# Editing a nanobody against the SIN-3 PAH domain

The target is the PAH domain of paired amphipathic helix protein SIN-3 from Caenorhabditis elegans: GPPRVDEALAYLRVIKSTFSSDVPVYHRFLEIMKDFRAQRIETPDVIEQVAELLYDSPELVLGFNTFLPTG

The starting nanobody, numbered sequentially along its chain, is: EVQVVESGGGLVQPGGSLRLSCAASGFSFSDEVYAVGWYRQAPGNQHERVAIIFNSGRTYYPDSVKGRFTISRDNAKNTGYLQMNSLKSEDTAVYYCATLRLLESGLLALYWGQGTQVTVSS

Predicted structure:
């Protein structure tokens, strides 16, 4: 199942602070998550989109584990 | 046993070329790998990503190597490649291949190889 809500919020705060000077990246991450929650994209697609968006930050890509497996 | 092994490094003169290989065993590029990346580390520096290729075929490069380096992958051979052209002394580093995998446990993981030395010197 998905991780706790507080862990998810902590991750989002790290994303926001990391990309505070690159606001388009932060906003695109939120749109990807919105699509994932709405089931408009599935797990393989969300992994690829997050990995492509955050490609300079492998630790943030691995941190996405907090949302897997939400299927 | 799960392994990633880099090869193809060596000593080359400025302006020269090298092709690095990243051979995986114990897992399948086509089934388990979402991205293959090449990273480098010079003494005293942090790792720098120099290329990444995703399952879609999309590639990304930092400005320092764009136009000179080309990443590719051959899923049938379980191998990633980095073609490095127009090499400069600042490209001297140990080069590591990293694979982004989704494990059977449902967790994402990165697997790194041991690295291969590239030295650009006249």
């Amino acid at each position: 199942g998905p991780p706790r809500v507080d862990e998810a919020l902590a991750y989002l705060r790290v994303i926001k602070s990391t990309f505070s000077s690159d606001v388009p990246v932060y906003h695109r991450f939120l749109e990807i998550m919105k699509d994932f929650r709405a089931q408009r994209i599935e797990t393989p697609d969300v992994i690829e989109q997050v990995a492509e968006l955050l490609y300079d930050s492998p630790e943030l890509v691995l941190g996405f584990n907090t949302f897997l497996p939400t299927g | 046993e799960v392994q990633v092994v880099e090869s193809g490094g060596g000593l080359v003169q400025p302006g020269g070329s090298l092709r690095l290989s990243c051979a995986a065993s114990g897992f399948s590029f086509s089934d388990e790998v979402y991205a293959v990346g090449w990273y480098r580390q010079a003494p005293g520096n942090q790792h720098e990503r120099v290329a990444i290729i995703f399952n879609s075929g999309r590639t990304y490069y930092p400005d320092s190597v764009k136009g000179r380096f080309t990443i590719s992958r051959d899923n049938a051979k379980n191998t990633g490649y980095l073609q490095m052209n127009s090499l400069k002394s600042e490209d001297t580093a140990v080069y590591y291949c990293a694979t982004l995998r989704l494990l059977e446990s449902g967790l994402l993981a990165l697997y790194w190889g041991q690295g291969t030395q590239v030295t650009v010197s006249s």

All structures and binding effects here are computed, and none has been tested experimentally.

1. The first mutant changes Glu32 to Arg in CDR1 and Leu110 to Tyr in CDR3, and predicted affinity rises sharply. Position 32 makes no lasting target contact either way. Leu110 rests on the target's Leu62, while the larger tyrosine also reaches Pro58. Covering more of this nonpolar helix surface may help, though the two effects cannot be separated. This mutant becomes the running best.

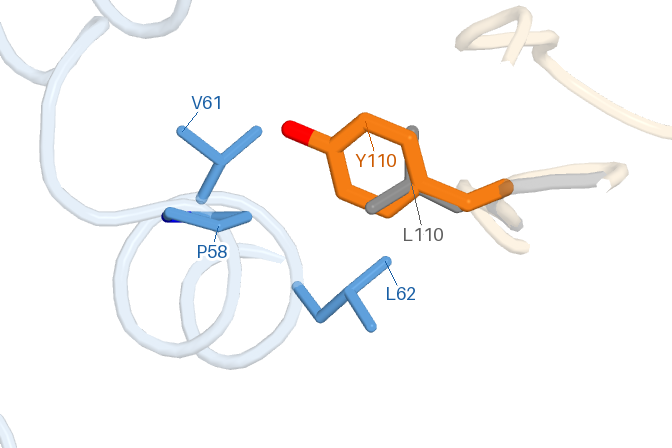
Leu110 to Tyr, with the old side chain gray, the new one orange, and target Pro58, Val61 and Leu62 blue. Throughout, dashed lines are the polar contacts of just the one model drawn; the text counts only contacts that most of the models share.

2. Arg58 to Tyr in CDR2 and Leu107 to Asn in CDR3 leave predicted binding about level. Tyrosine gives up a salt bridge to target Glu52, and asparagine only grazes target Asn65, where leucine packed. These losses do not explain the level result. Neither edit is kept.

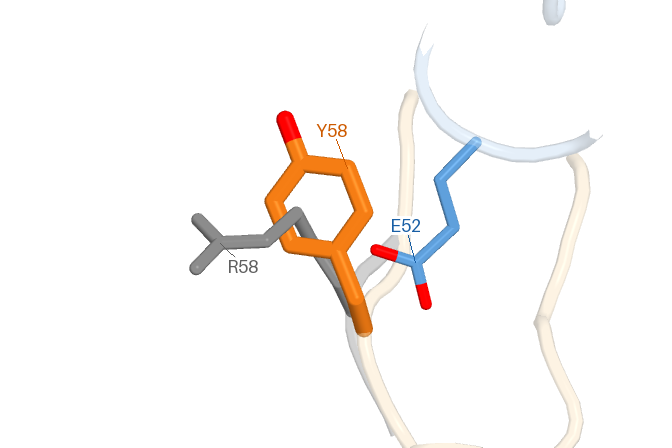
Arg58 to Tyr beside target Glu52.

3. With Tyr60 to Leu in CDR2 and Leu107 to Arg, computed binding hardly moves. Arg107 hydrogen-bonds to the target backbone at Asn65, Leu68 and Pro69, but approaches the target's positive Arg4. Meanwhile, target Glu52 loses its hydrogen bond from position 60 and its salt bridge with binder Arg58. Gains and losses may cancel, and the running best stands.

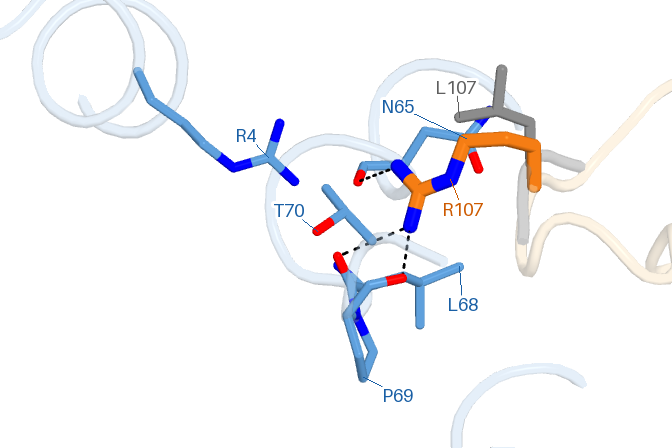
Leu107 to Arg near target Arg4, Asn65, Leu68 and Pro69.

4. Phe54 to Ile in CDR2 and Leu102 to Met in CDR3 make little difference to predicted affinity. Phe54 lies against target Ala51, Glu52 and Tyr55, and Leu102 against target Ile47, whereas both replacements only brush the surface. New packing elsewhere, on target Pro58 and Val61, may compensate. Both edits are dropped.

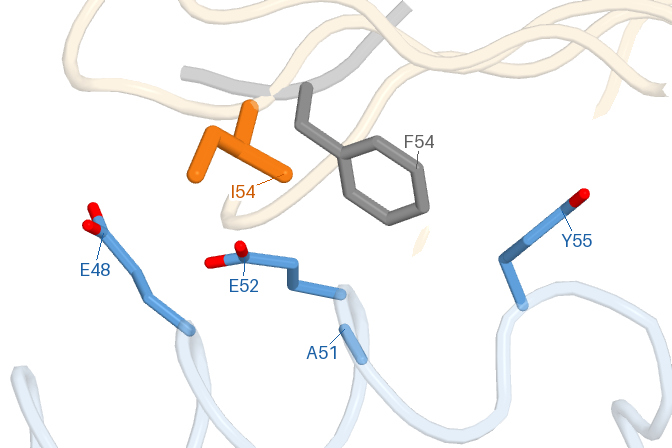
Phe54 to Ile with target Glu48, Ala51, Glu52 and Tyr55.

5. Tyr34 to Arg in CDR1, together with Phe54 to Val, weakens predicted binding. Arg34 keeps tyrosine's packing partners and adds a salt bridge to target Glu48. However, the small valine loses target Ala51 and Tyr55, and the binder's framework Arg49 loses its salt bridge to target Asp56. These losses may outweigh the new charge pair, and the mutant is set aside.

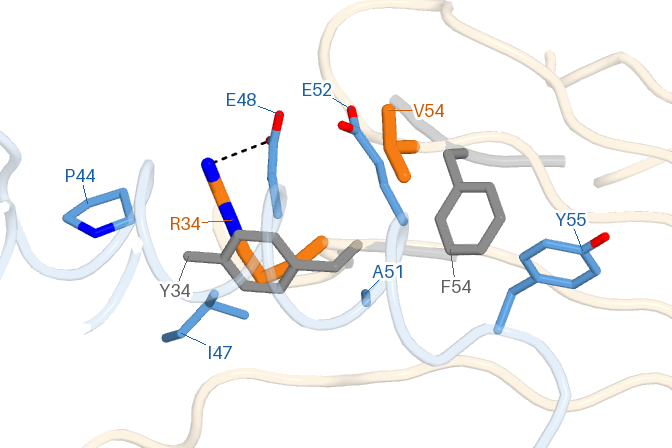
Tyr34 to Arg and Phe54 to Val along target Pro44, Ile47, Glu48, Ala51, Glu52 and Tyr55.

6. Combining Tyr60 to Asn, Leu102 to Met and Leu108 to Thr is computed to be unfavorable. Asn60 hydrogen-bonds to target Tyr55 instead of Glu52, and Met102 adds contact with target Pro44. In CDR3, Thr108 gains a hydrogen bond to target Asn65 but no longer reaches Leu68. That lost hydrophobic contact is one plausible cost. The running best is unchanged.

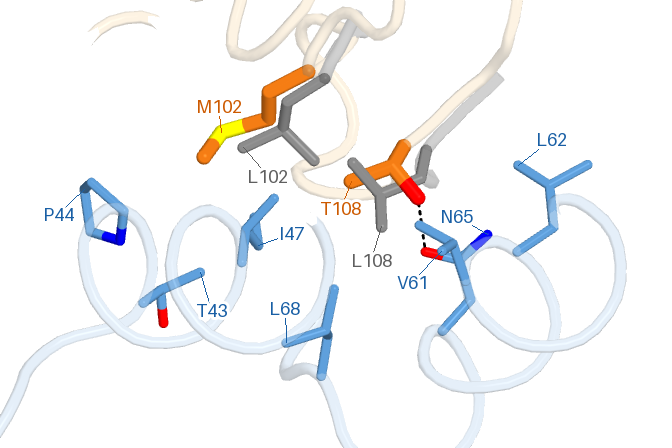
Leu108 to Thr and Leu102 to Met among target Pro44, Ile47, Asn65 and Leu68.

7. After Tyr34 to Ile and Tyr110 to Leu, predicted affinity falls slightly. Ile34 holds target Ile47 but releases Pro44 and Glu48, suggesting that a ring spans this helix better. Leu110 still meets target Pro58 and Leu62 and adds Glu59. So mild a decline cautions against crediting the first mutant's gain to Tyr110 alone. Both tyrosines stay.

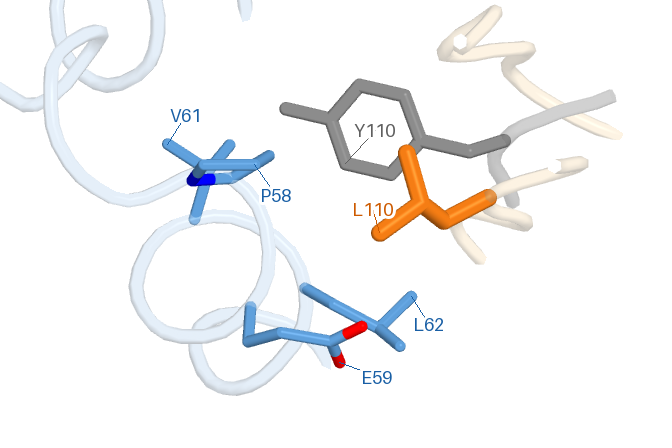
Tyr110 to Leu against target Pro58, Glu59, Val61 and Leu62.

8. Asn55 to Tyr and Ser56 to Tyr in CDR2, with Gly106 to Leu in CDR3, send computed binding steeply down. Position 55 loses its faint contact with target Glu48, and position 56 its hydrogen bond to target Glu52. Leu106 reaches target Gly71, but binder Tyr34, Arg49 and Phe54 each lose an interaction. The added bulk may shift the binder's seating, and none of it is retained.

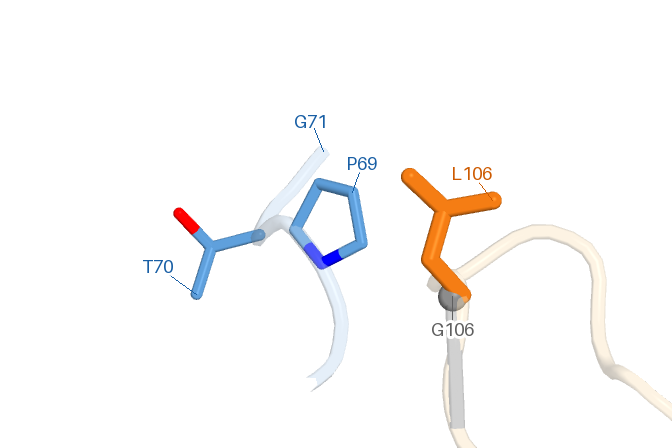
Gly106 to Leu near target Pro69, Thr70 and Gly71.

9. With Gly106 to Met and Leu108 to Phe, predicted binding is far weaker. Leu108 originally fits against target Ile47 and Leu68, with a backbone hydrogen bond to Asn65. Larger residues may not fit, but the mutant cannot be placed reliably, so its contacts offer no explanation. The running best holds.

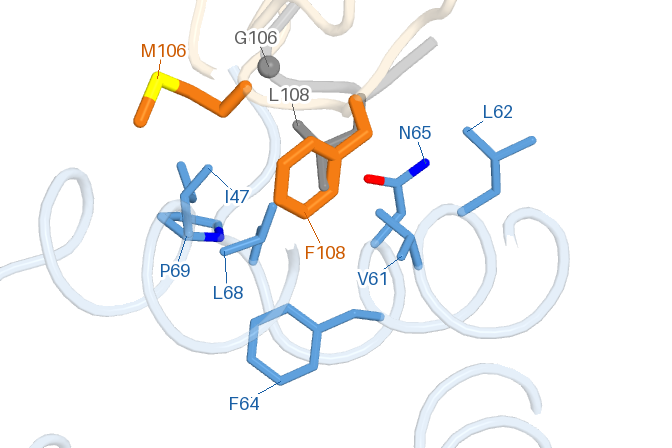
Leu108 to Phe and Gly106 to Met with target Ile47, Val61, Asn65 and Leu68.

10. Leu107 to Arg and Ala109 to Arg, both in CDR3, improve the modelled interface. Where leucine simply leaned on target Asn65, Arg107 hydrogen-bonds to the backbone of Asn65, Leu68 and Pro69. Its long reach and multiple donors suit exposed carbonyls. Arg109, like alanine, only skims target Leu62, although its charge may complement this acidic domain. Both edits enter the running best.

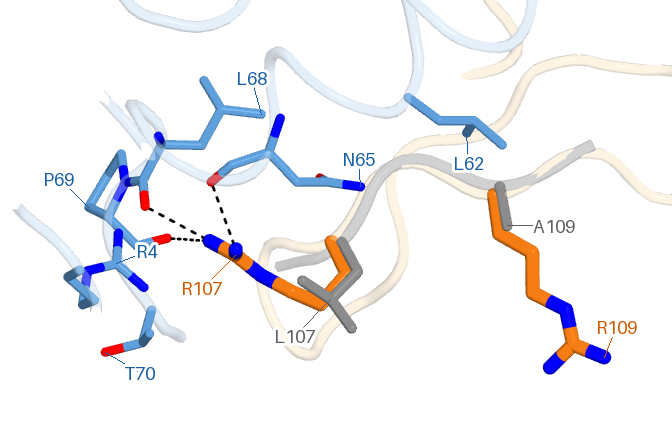
Leu107 to Arg and Ala109 to Arg around target Leu62, Asn65, Leu68 and Pro69.

11. Tyr34 to Phe and Arg107 to Leu leave predicted affinity essentially unchanged. Phe34 covers the same target residues, Pro44, Ile47 and Glu48, so the hydroxyl appears dispensable. Leu107 forfeits arginine's hydrogen bonds to the target backbone, which casts doubt on their importance to the preceding gain. Neither edit is adopted.

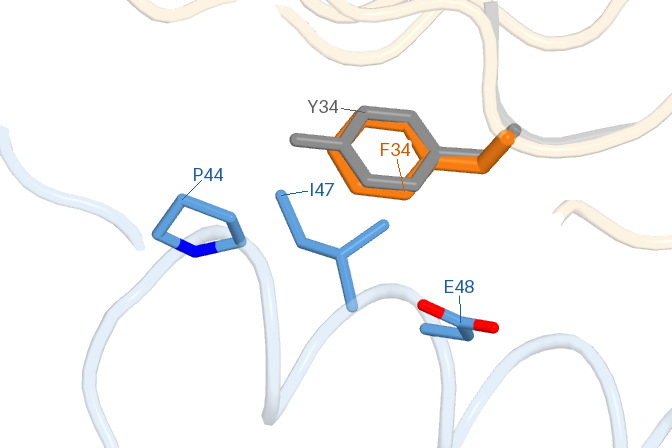
Tyr34 to Phe over target Pro44, Ile47 and Glu48.

12. With Arg107 to His and Tyr110 to Met, the modelled interface deteriorates. His107 touches target Asn65 without those hydrogen bonds, and Met110 scarcely reaches target Pro58 and Leu62. Since leucine seems tolerated at 107, looser packing at 110 is a likely contributor. The mutant is discarded.

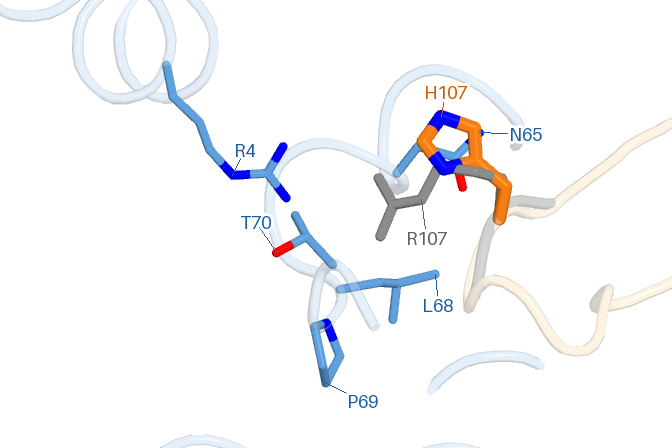
Arg107 to His near target Asn65, Leu68 and Pro69.

13. Asn55 to Ser and Tyr60 to Asp in CDR2, plus Leu103 to Gly in CDR3, strengthen predicted binding. Asp60 keeps contact with target Tyr55 and adds a hydrogen bond to it, despite the target's negative Asp56 nearby. Binder position 55 still only grazes target Glu48, and position 103 has no stable contact before or after. The contacts single out no cause, and all three edits join the running best.

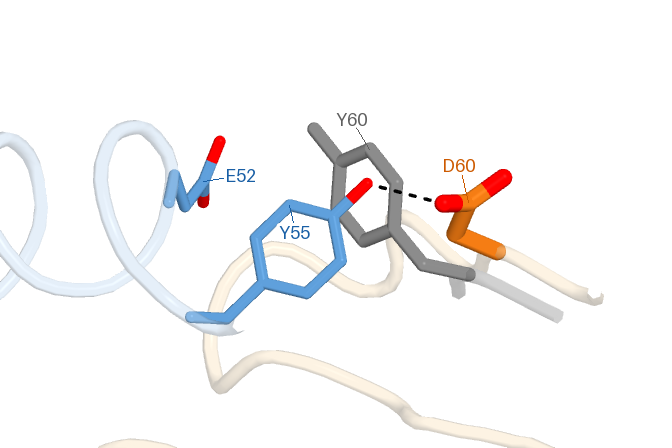
Tyr60 to Asp beside target Glu52 and Tyr55.

14. Following Gly106 to Leu and Tyr110 to Val, computed binding goes down. Leu106 gains target Gly71, but the short valine keeps only target Leu62, losing Pro58 and Val61. Binder Arg58 also loses its salt bridge to target Glu52. Either edit could be responsible, and neither is kept.

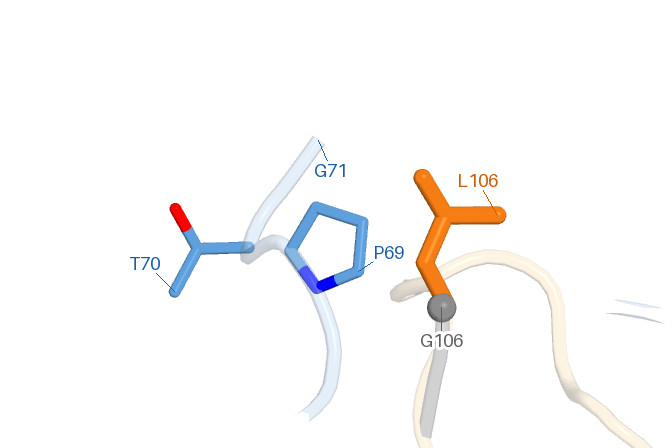
Gly106 to Leu alongside target Pro69, Thr70 and Gly71.

The best design overall is mutant 13, with far stronger predicted binding than the start. It carries Arg32, Ser55, Asp60, Gly103, Arg107, Arg109 and Tyr110: EVQVVESGGGLVQPGGSLRLSCAASGFSFSDRVYAVGWYRQAPGNQHERVAIIFSSGRTDYPDSVKGRFTISRDNAKNTGYLQMNSLKSEDTAVYYCATLRLGESGRLRYYWGQGTQVTVSS

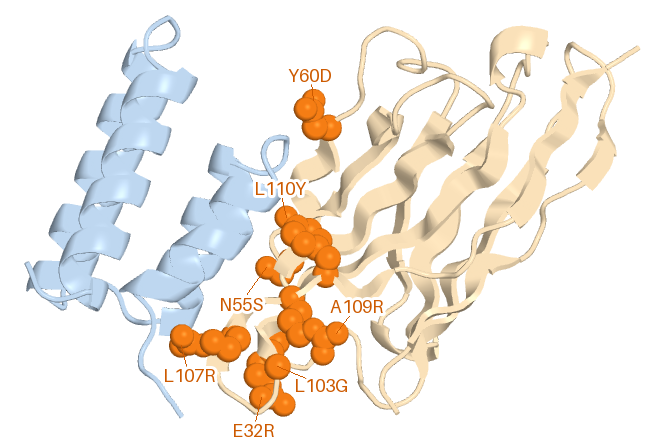
The final complex, with the target pale blue, the binder pale orange and altered side chains as orange spheres.

The predictions favor hydrophobic coverage of the target's helices. That means an aromatic ring at binder position 34 over target Pro44 and Ile47, leucine at 108 against target Ile47 and Leu68, and tyrosine, or perhaps leucine, at 110 across target Pro58 and Leu62. Binder Leu100 and Leu102 extend this surface.

Beside it, the favored model pairs binder Ser56 and Arg58 with target Glu52, and binder Arg49 with target Asp56, while binder Ile52, Phe54 and Asp60 surround target Tyr55. Arginine suits binder position 107 but appears optional.

The predictions disfavor mutants that replace binder Gly106 with something bulky, exchange Leu108, put tyrosines at 55 and 56, or loosen packing at 110. Each warning comes from combined edits, so the share of any single position remains uncertain.